Q: The target is the mercuric resistance operon regulatory protein from Alphaproteobacteria: MKIGKLAEATGVSASSIRFYEKHGLIPPPERLENGYRDYPDAMISRIKTIAMSKSLGFSLSEIKRFLPEDPENTIPRPEVIANLRSKLADVDQKIKDLHRIRRDLDQMIAYLSDPESNAC

The starting design is a 90-residue minibinder: GLADELDDFIRQAEGNPEGQKALVEFIAEQVQRSSRAKSLEEWRERLDTITEALGEAARKGLVTDDEVDALIALINFYEKKLNEAEAAAQ

The predicted pose of the binder on its target:
Amino acid sequence: MKIGKLAEATGVSASSIRFYEKHGLIPPPERLENGYRDYPDAMISRIKTIAMSKSLGFSLSEIKRFLPEDPENTIPRPEVIANLRSKLADVDQKIKDLHRIRRDLDQMIAYLSDPESNAC
Amino acid sequence: GLADELDDFIRQAEGNPEGQKALVEFIAEQVQRSSRAKSLEEWRERLDTITEALGEAARKGLVTDDEVDALIALINFYEKKLNEAEAAAQ
């Protein structure tokens, strides 16, 4: 299929699809005689997997590391679960760090807002 | 042209944090200026050239994942405008 049909089928813009190709997230498609890209049907699933992984907070670099080279292949379910658990741990750590920063800001605001702390 | 300028920025960005910042700024500027092209065909050609350069820069690790996300969103915004303009011309 041409890139326009792939974009429509996946909800991903044609520019993003071309970017995925140049970044190496998808293999280069075959070219028609007129030079247009011709994508296999398996690419629909590949693009949707990339989009889903992005929505879950995976970076494109992380996605590139775990995607099979051949779009016809799928990631084994136990490996998918392991990747998701690892992402959860990363997110949990970020939440902890943000809570600490929030507490530090609350304490600083309280300190600066107390007339007693400004009195010398 | 544009492709040559982007290649120059990519070369200057290799191993150079200031060059990497300049590359991101140049890409963003060129995306925003793409709509000033004299034709819809040139507008699309410029967006395609920029998109390919961003992909190469990302592959070489010259841009961060956050910068890639921001620049792709900007490219998608201008591609949407271009698609609307092309549809109106038919």

Where do they meet?

A: Binder helices 3 and 4 lie against a mostly helical patch of the target. It includes the aromatic F19, the basic R18, K22 and K54, and the serines S13, S15, S16, S59 and S61. All structures and binding outcomes here are computed rather than measured.

Q: Does the binder change E52D reduce binding to the target?

A: No, it increases predicted binding, and this candidate becomes the running best. On helix 3, E52 forms a salt bridge with target R37. The shorter aspartate pairs with target R18 instead and still rests against K22, which may place the charge better.

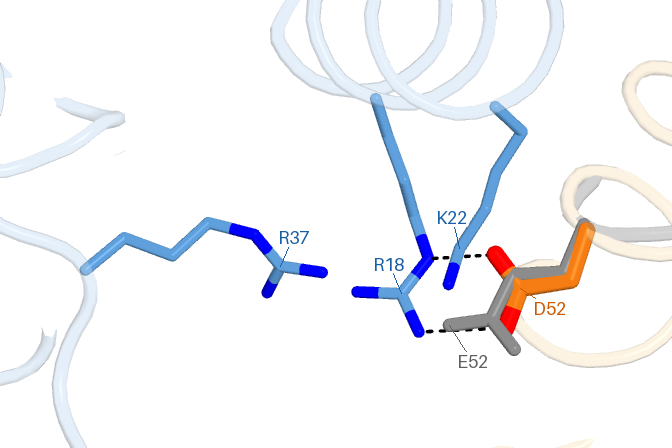
E52D beside target R18, K22 and R37, with the old side chain gray, the new one orange and target residues blue. Dashes in these pictures mark polar contacts in a single prediction; the description keeps to bonds found in a majority of the models.

Q: Does the D65T candidate bind less or more avidly than the running best?

A: Far less avidly, by prediction. On helix 4, D65 hydrogen-bonds to target S59 and S61, and with threonine no reliable complex emerges. A neutral, branched side chain probably cannot replace the carboxylate between those serines.

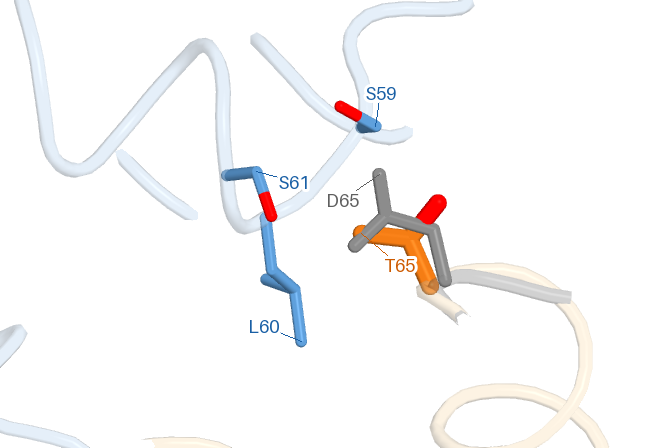
D65T overlaid on the earlier pose, near target S59, L60 and S61.

Q: True or false: G55R+E56K would boost affinity.

A: False; predicted affinity falls steeply. Binder G55 only grazes target F19, K22 and H23, and E56 grazes K22. The candidate has no convincing placement. Crowding or added positive charge could be responsible, but the two changes are not separated.

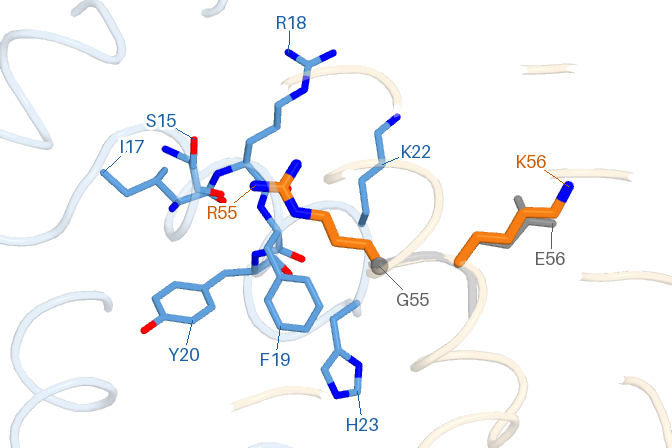
G55R+E56K overlaid on the earlier pose, near target R18, F19, K22 and H23.

Q: What verdict would you give T51I?

A: Unfavourable; modelled binding goes down. T51 on helix 3 lies against target R18 and F19, and isoleucine touches both plus S15. These contacts do not explain the loss.

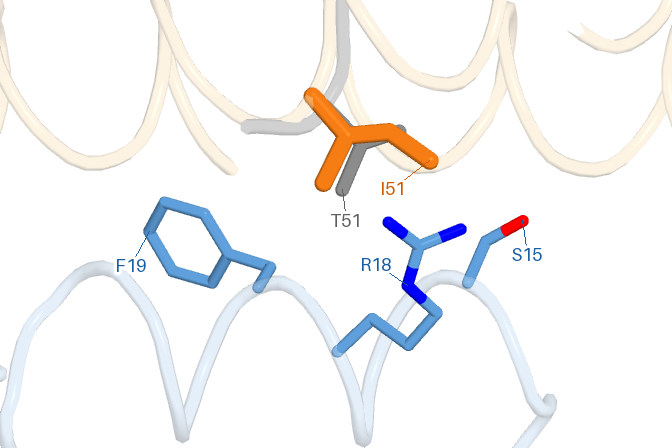
T51I with target S15, R18 and F19.

Q: What is the expected outcome of I72E+E79L?

A: Probably much diminished binding. On helix 4, I72 contacts target F19, while E79 hydrogen-bonds to the side chain and backbone of target S15. The candidate's position is uncertain. Putting a charge against the ring or removing those bonds could each be costly.

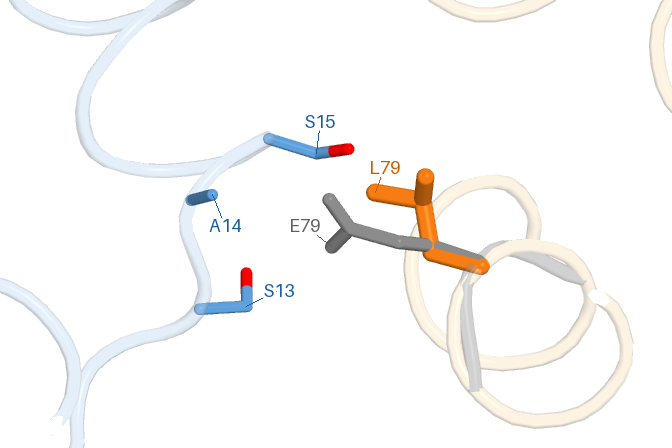
E79L overlaid on the earlier pose, near target S13, A14 and S15.

Q: Does D48R reduce binding?

A: Yes, predicted binding drops sharply. D48 on helix 3 sits against target R18, and the arginine candidate finds no dependable fit. Repulsion between the two arginines is a likely reason.

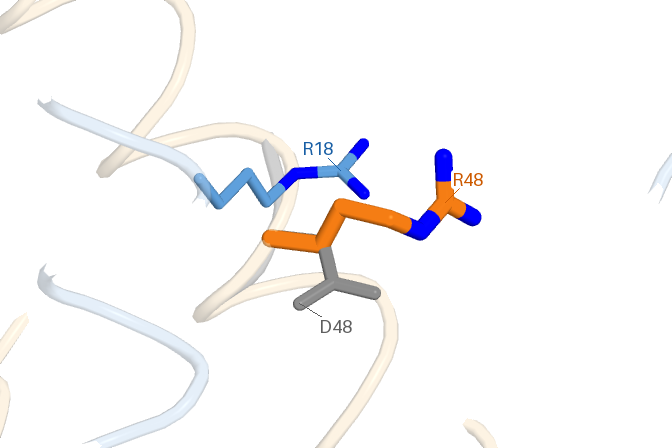
D48R overlaid on the earlier pose, near target R18.

Q: Is D65A a weaker or stronger binder than the running best?

A: Far weaker, as modelled. Alanine cannot make the aspartate's hydrogen bonds to target S59 and S61, and no clear binding arrangement remains. Since alanine is small, lost bonding is a likelier cause than crowding.

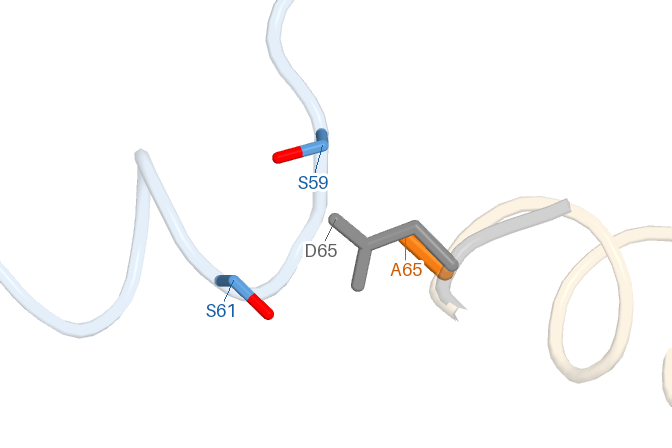
D65A overlaid on the earlier pose, near target S59 and S61.

Q: True or false: D48E+E79D would raise affinity.

A: False; computed affinity goes far down. Binder D48 meets target R18 and binder E79 bonds to target S15, but the new complex is unreliable despite unchanged charges. Side-chain length seems to matter at one or both positions.

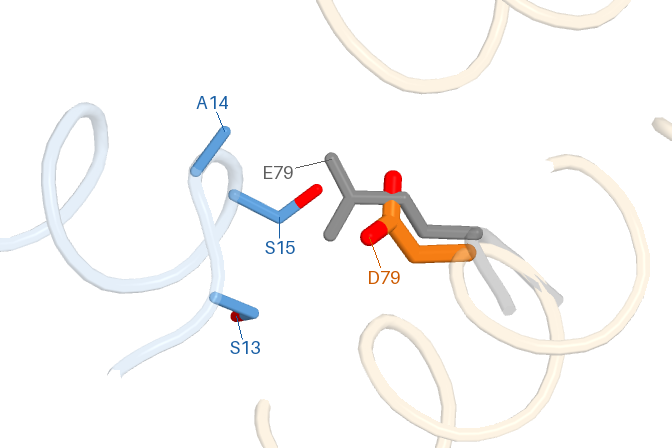
E79D with target S13, A14 and S15.

Q: What is your verdict on I72L?

A: Favourable; predicted binding goes up, and I72L joins E52D in the running best. Both side chains lie against target F19. Leucine branches farther from the backbone, which may suit the ring or the binder's own helix better.

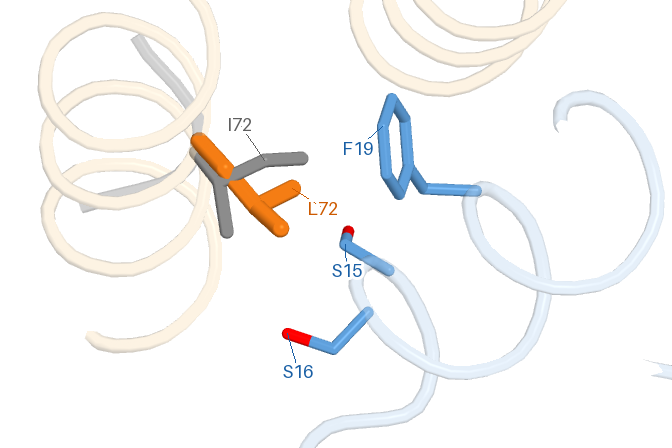
I72L with target S15, S16 and F19.

Q: What outcome is expected for D48Y+V68A?

A: Probably improved binding, so both changes are carried forward. Binder Y48 gives up the salt bridge that D48 makes with target R18 in the running best, but stays against that arginine, as aromatic rings often do. On helix 4, A68 keeps valine's contact with target F19. Binder D65 also gains contact with target L60 and a hydrogen bond to the S61 backbone. Neither change can be credited alone.

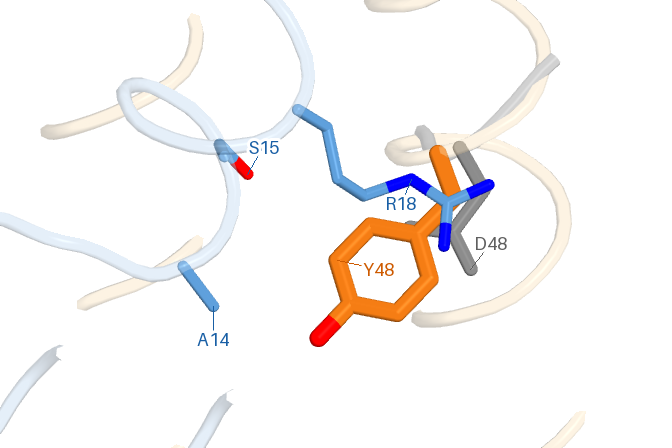
D48Y with target A14, S15 and R18.

Q: Does L72Y weaken binding?

A: Yes, severely, in the prediction. Binder L72 now nestles against target S16 and F19, whereas tyrosine yields no trustworthy complex. Its ring may be too large for the space.

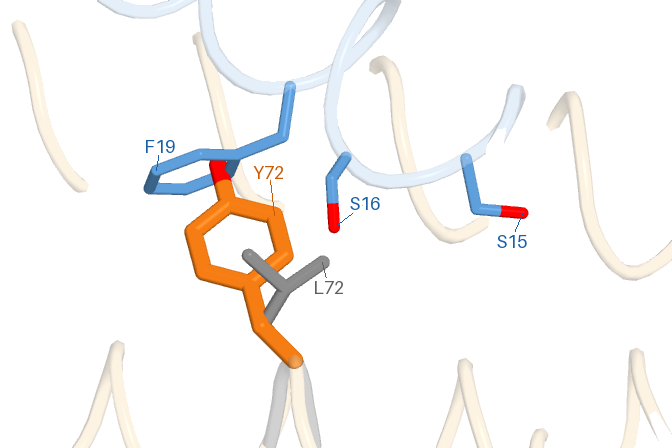
L72Y overlaid on the earlier pose, near target S15, S16 and F19.

Q: Does D65V bind less or more avidly than the running best?

A: Much less avidly, as computed. Binder D65 engages target S59, L60 and S61, while valine makes no lasting contact. Binder A68 also loses target F19, suggesting that the aspartate helps seat this stretch of helix 4.

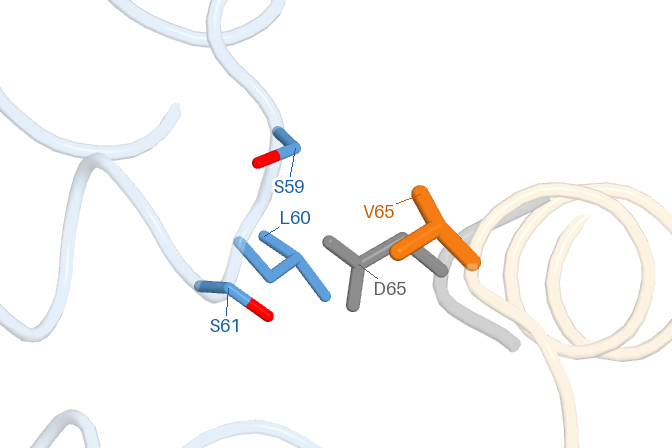
D65V with target S59, L60 and S61.

Q: True or false: G55S would improve affinity.

A: False; modelled affinity drops a long way. Where glycine hardly touches the target, serine presses on target F19 and K22 and hydrogen-bonds to the F19 backbone. However, binder T51, A58 and A68 lose their respective contacts with target S15, H23 and F19. Even a small side chain here appears to wedge the surfaces apart.

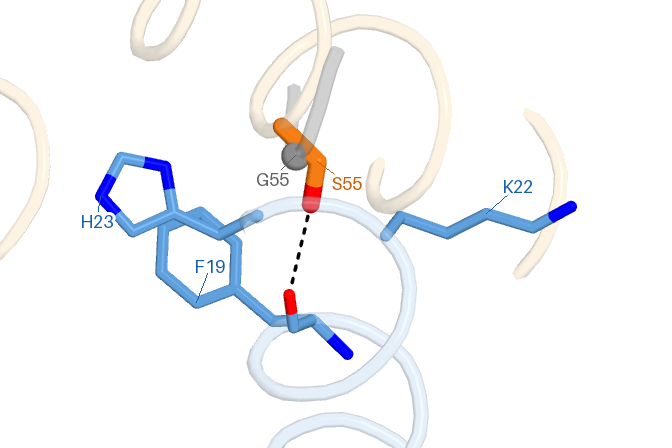
G55S with target F19, K22 and H23.

Q: How would you judge D65Y+L72F?

A: Very unfavourable; predicted binding falls heavily. Rings replace the aspartate bonded to target S59 and S61 and the leucine against target S16 and F19, leaving no well-defined complex. This fits the earlier losses at both positions, though each change's share is unknown.

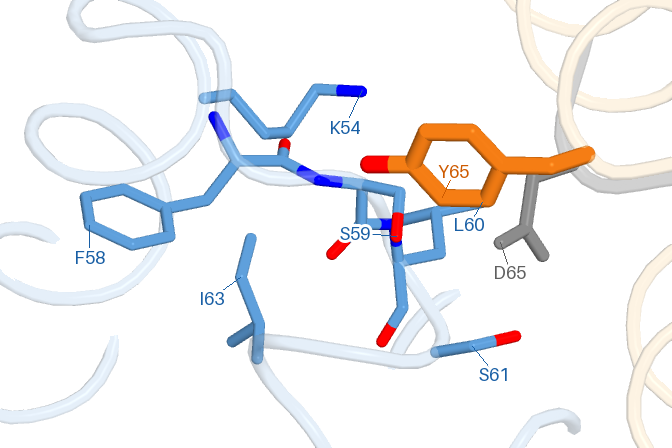
D65Y overlaid on the earlier pose, near target K54, S59, L60 and S61.

Q: What should be expected of R59K?

A: Probably unchanged binding, so the running best keeps R59. This helix 3 arginine touches target H23 and hydrogen-bonds to the backbone of target K22. Lysine retains only the H23 contact, so the bond seems dispensable.

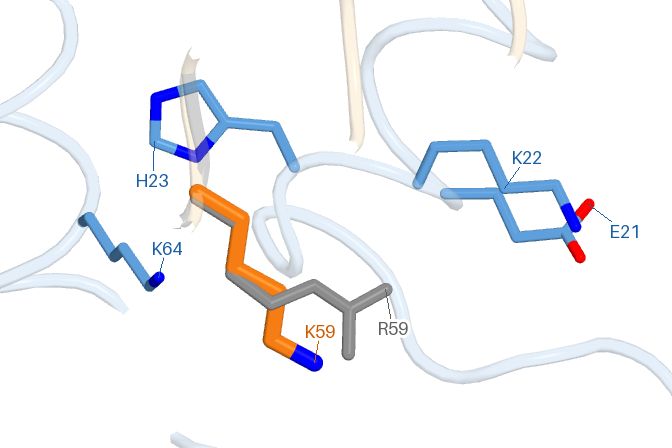
R59K with target E21, K22, H23 and K64.

Q: Does L54R reduce binding?

A: Yes, a large reduction is predicted. L54 on helix 3 leans on target F19, and with arginine the binder cannot be placed with confidence. A charge is probably poorly tolerated in the nonpolar cluster around that ring.

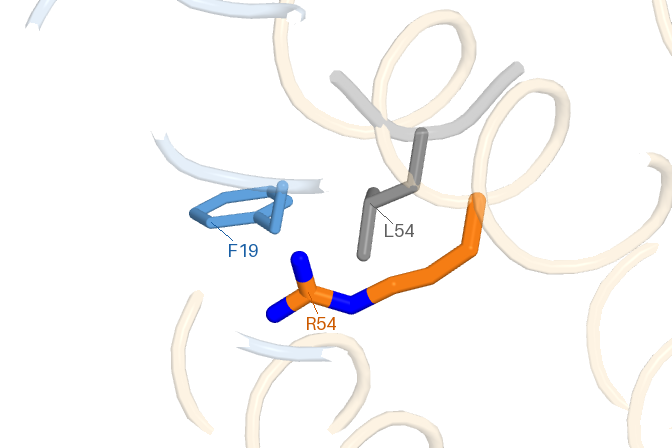
L54R with target F19.

Q: Is Y48Q less or more avid than the running best?

A: About equally avid, by prediction, and Y48 stays. Glutamine lies against target R18 as tyrosine does, so an aromatic ring appears unnecessary here.

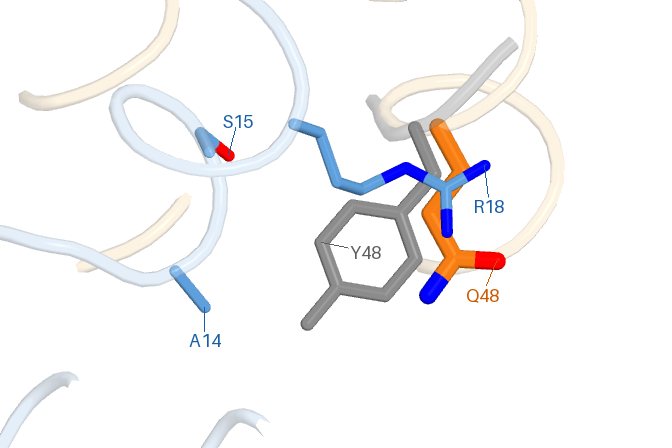
Y48Q with target A14, S15 and R18.

Q: True or false: D52L+I75L would boost affinity.

A: False; expected affinity is far lower. Binder L52 loses the salt bridge and only brushes target R18 and K22. On helix 4, I75 skims target S15, while L75 has no consistent contact. The lost bridge is the likelier cause, though this pair does not isolate it.

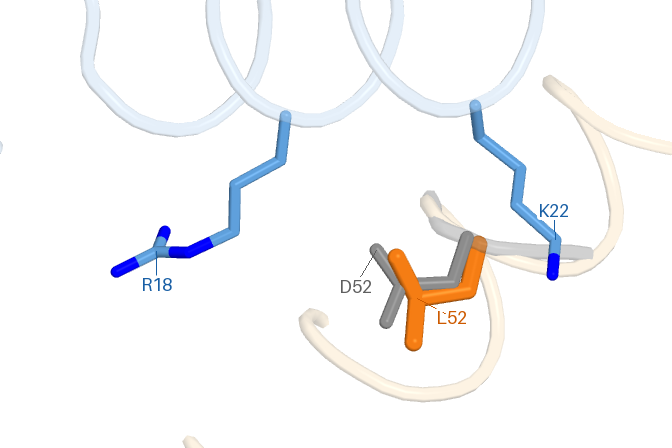
D52L with target R18 and K22.

Q: What verdict does D52R get?

A: Strongly unfavourable; computed binding goes far down. Arginine keeps the contact with target K22 but loses the salt bridge to R18. It brings positive charge to an already basic patch, which supports a preference for an acid here.

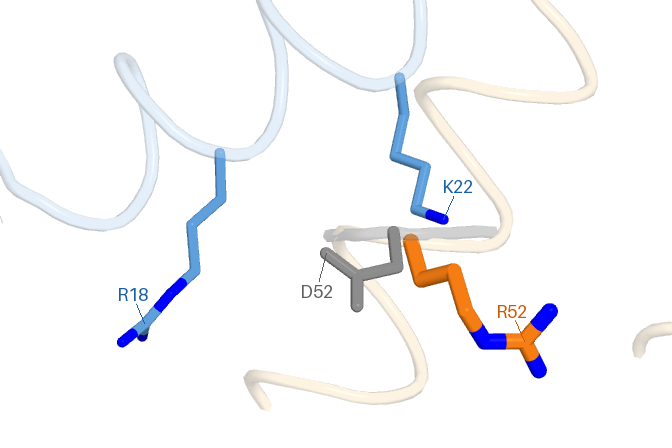
D52R with target R18 and K22.

Q: Which design is best overall?

A: The one carrying D48Y+E52D+V68A+I72L. Its predicted binding is far better than the start's, and its interface is modelled with confidence. Its sequence is: GLADELDDFIRQAEGNPEGQKALVEFIAEQVQRSSRAKSLEEWRERLYTITDALGEAARKGLVTDDEADALLALINFYEKKLNEAEAAAQ

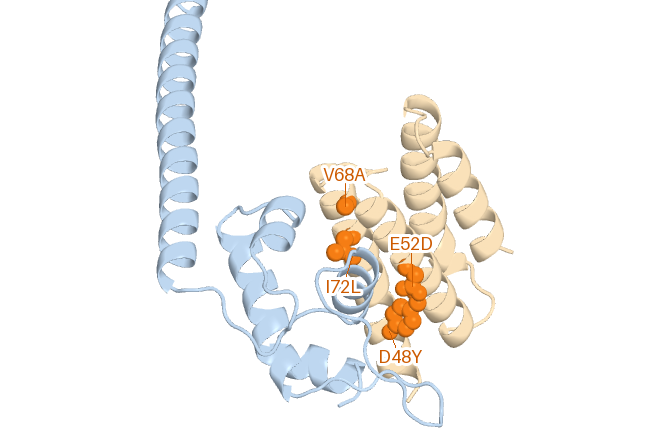
The final complex, with the target pale blue, the binder pale orange and side chains that differ from the start as orange spheres.

Q: What does this target want from a binder?

A: The predictions favour a close, largely nonpolar fit around target F19, supplied by binder T51, L54, A58, A68 and L72, with glycine leaving room at 55. They also favour two aspartates: binder D52 beside target R18 and K22, and binder D65 bonded to target S59 and S61.

The best model keeps further polar links, from binder D69 to target K54, N76 to target S13 and S16, and E79 to target S15, though none is tested alone. There is some freedom at binder position 48, where tyrosine or glutamine serves, and at 59, where arginine or lysine does.

On the binder, the predictions argue against positive charge at 48, 52 or 54, isoleucine at 51, a side chain at 55, an aromatic ring at 72, and replacing the aspartate at 65.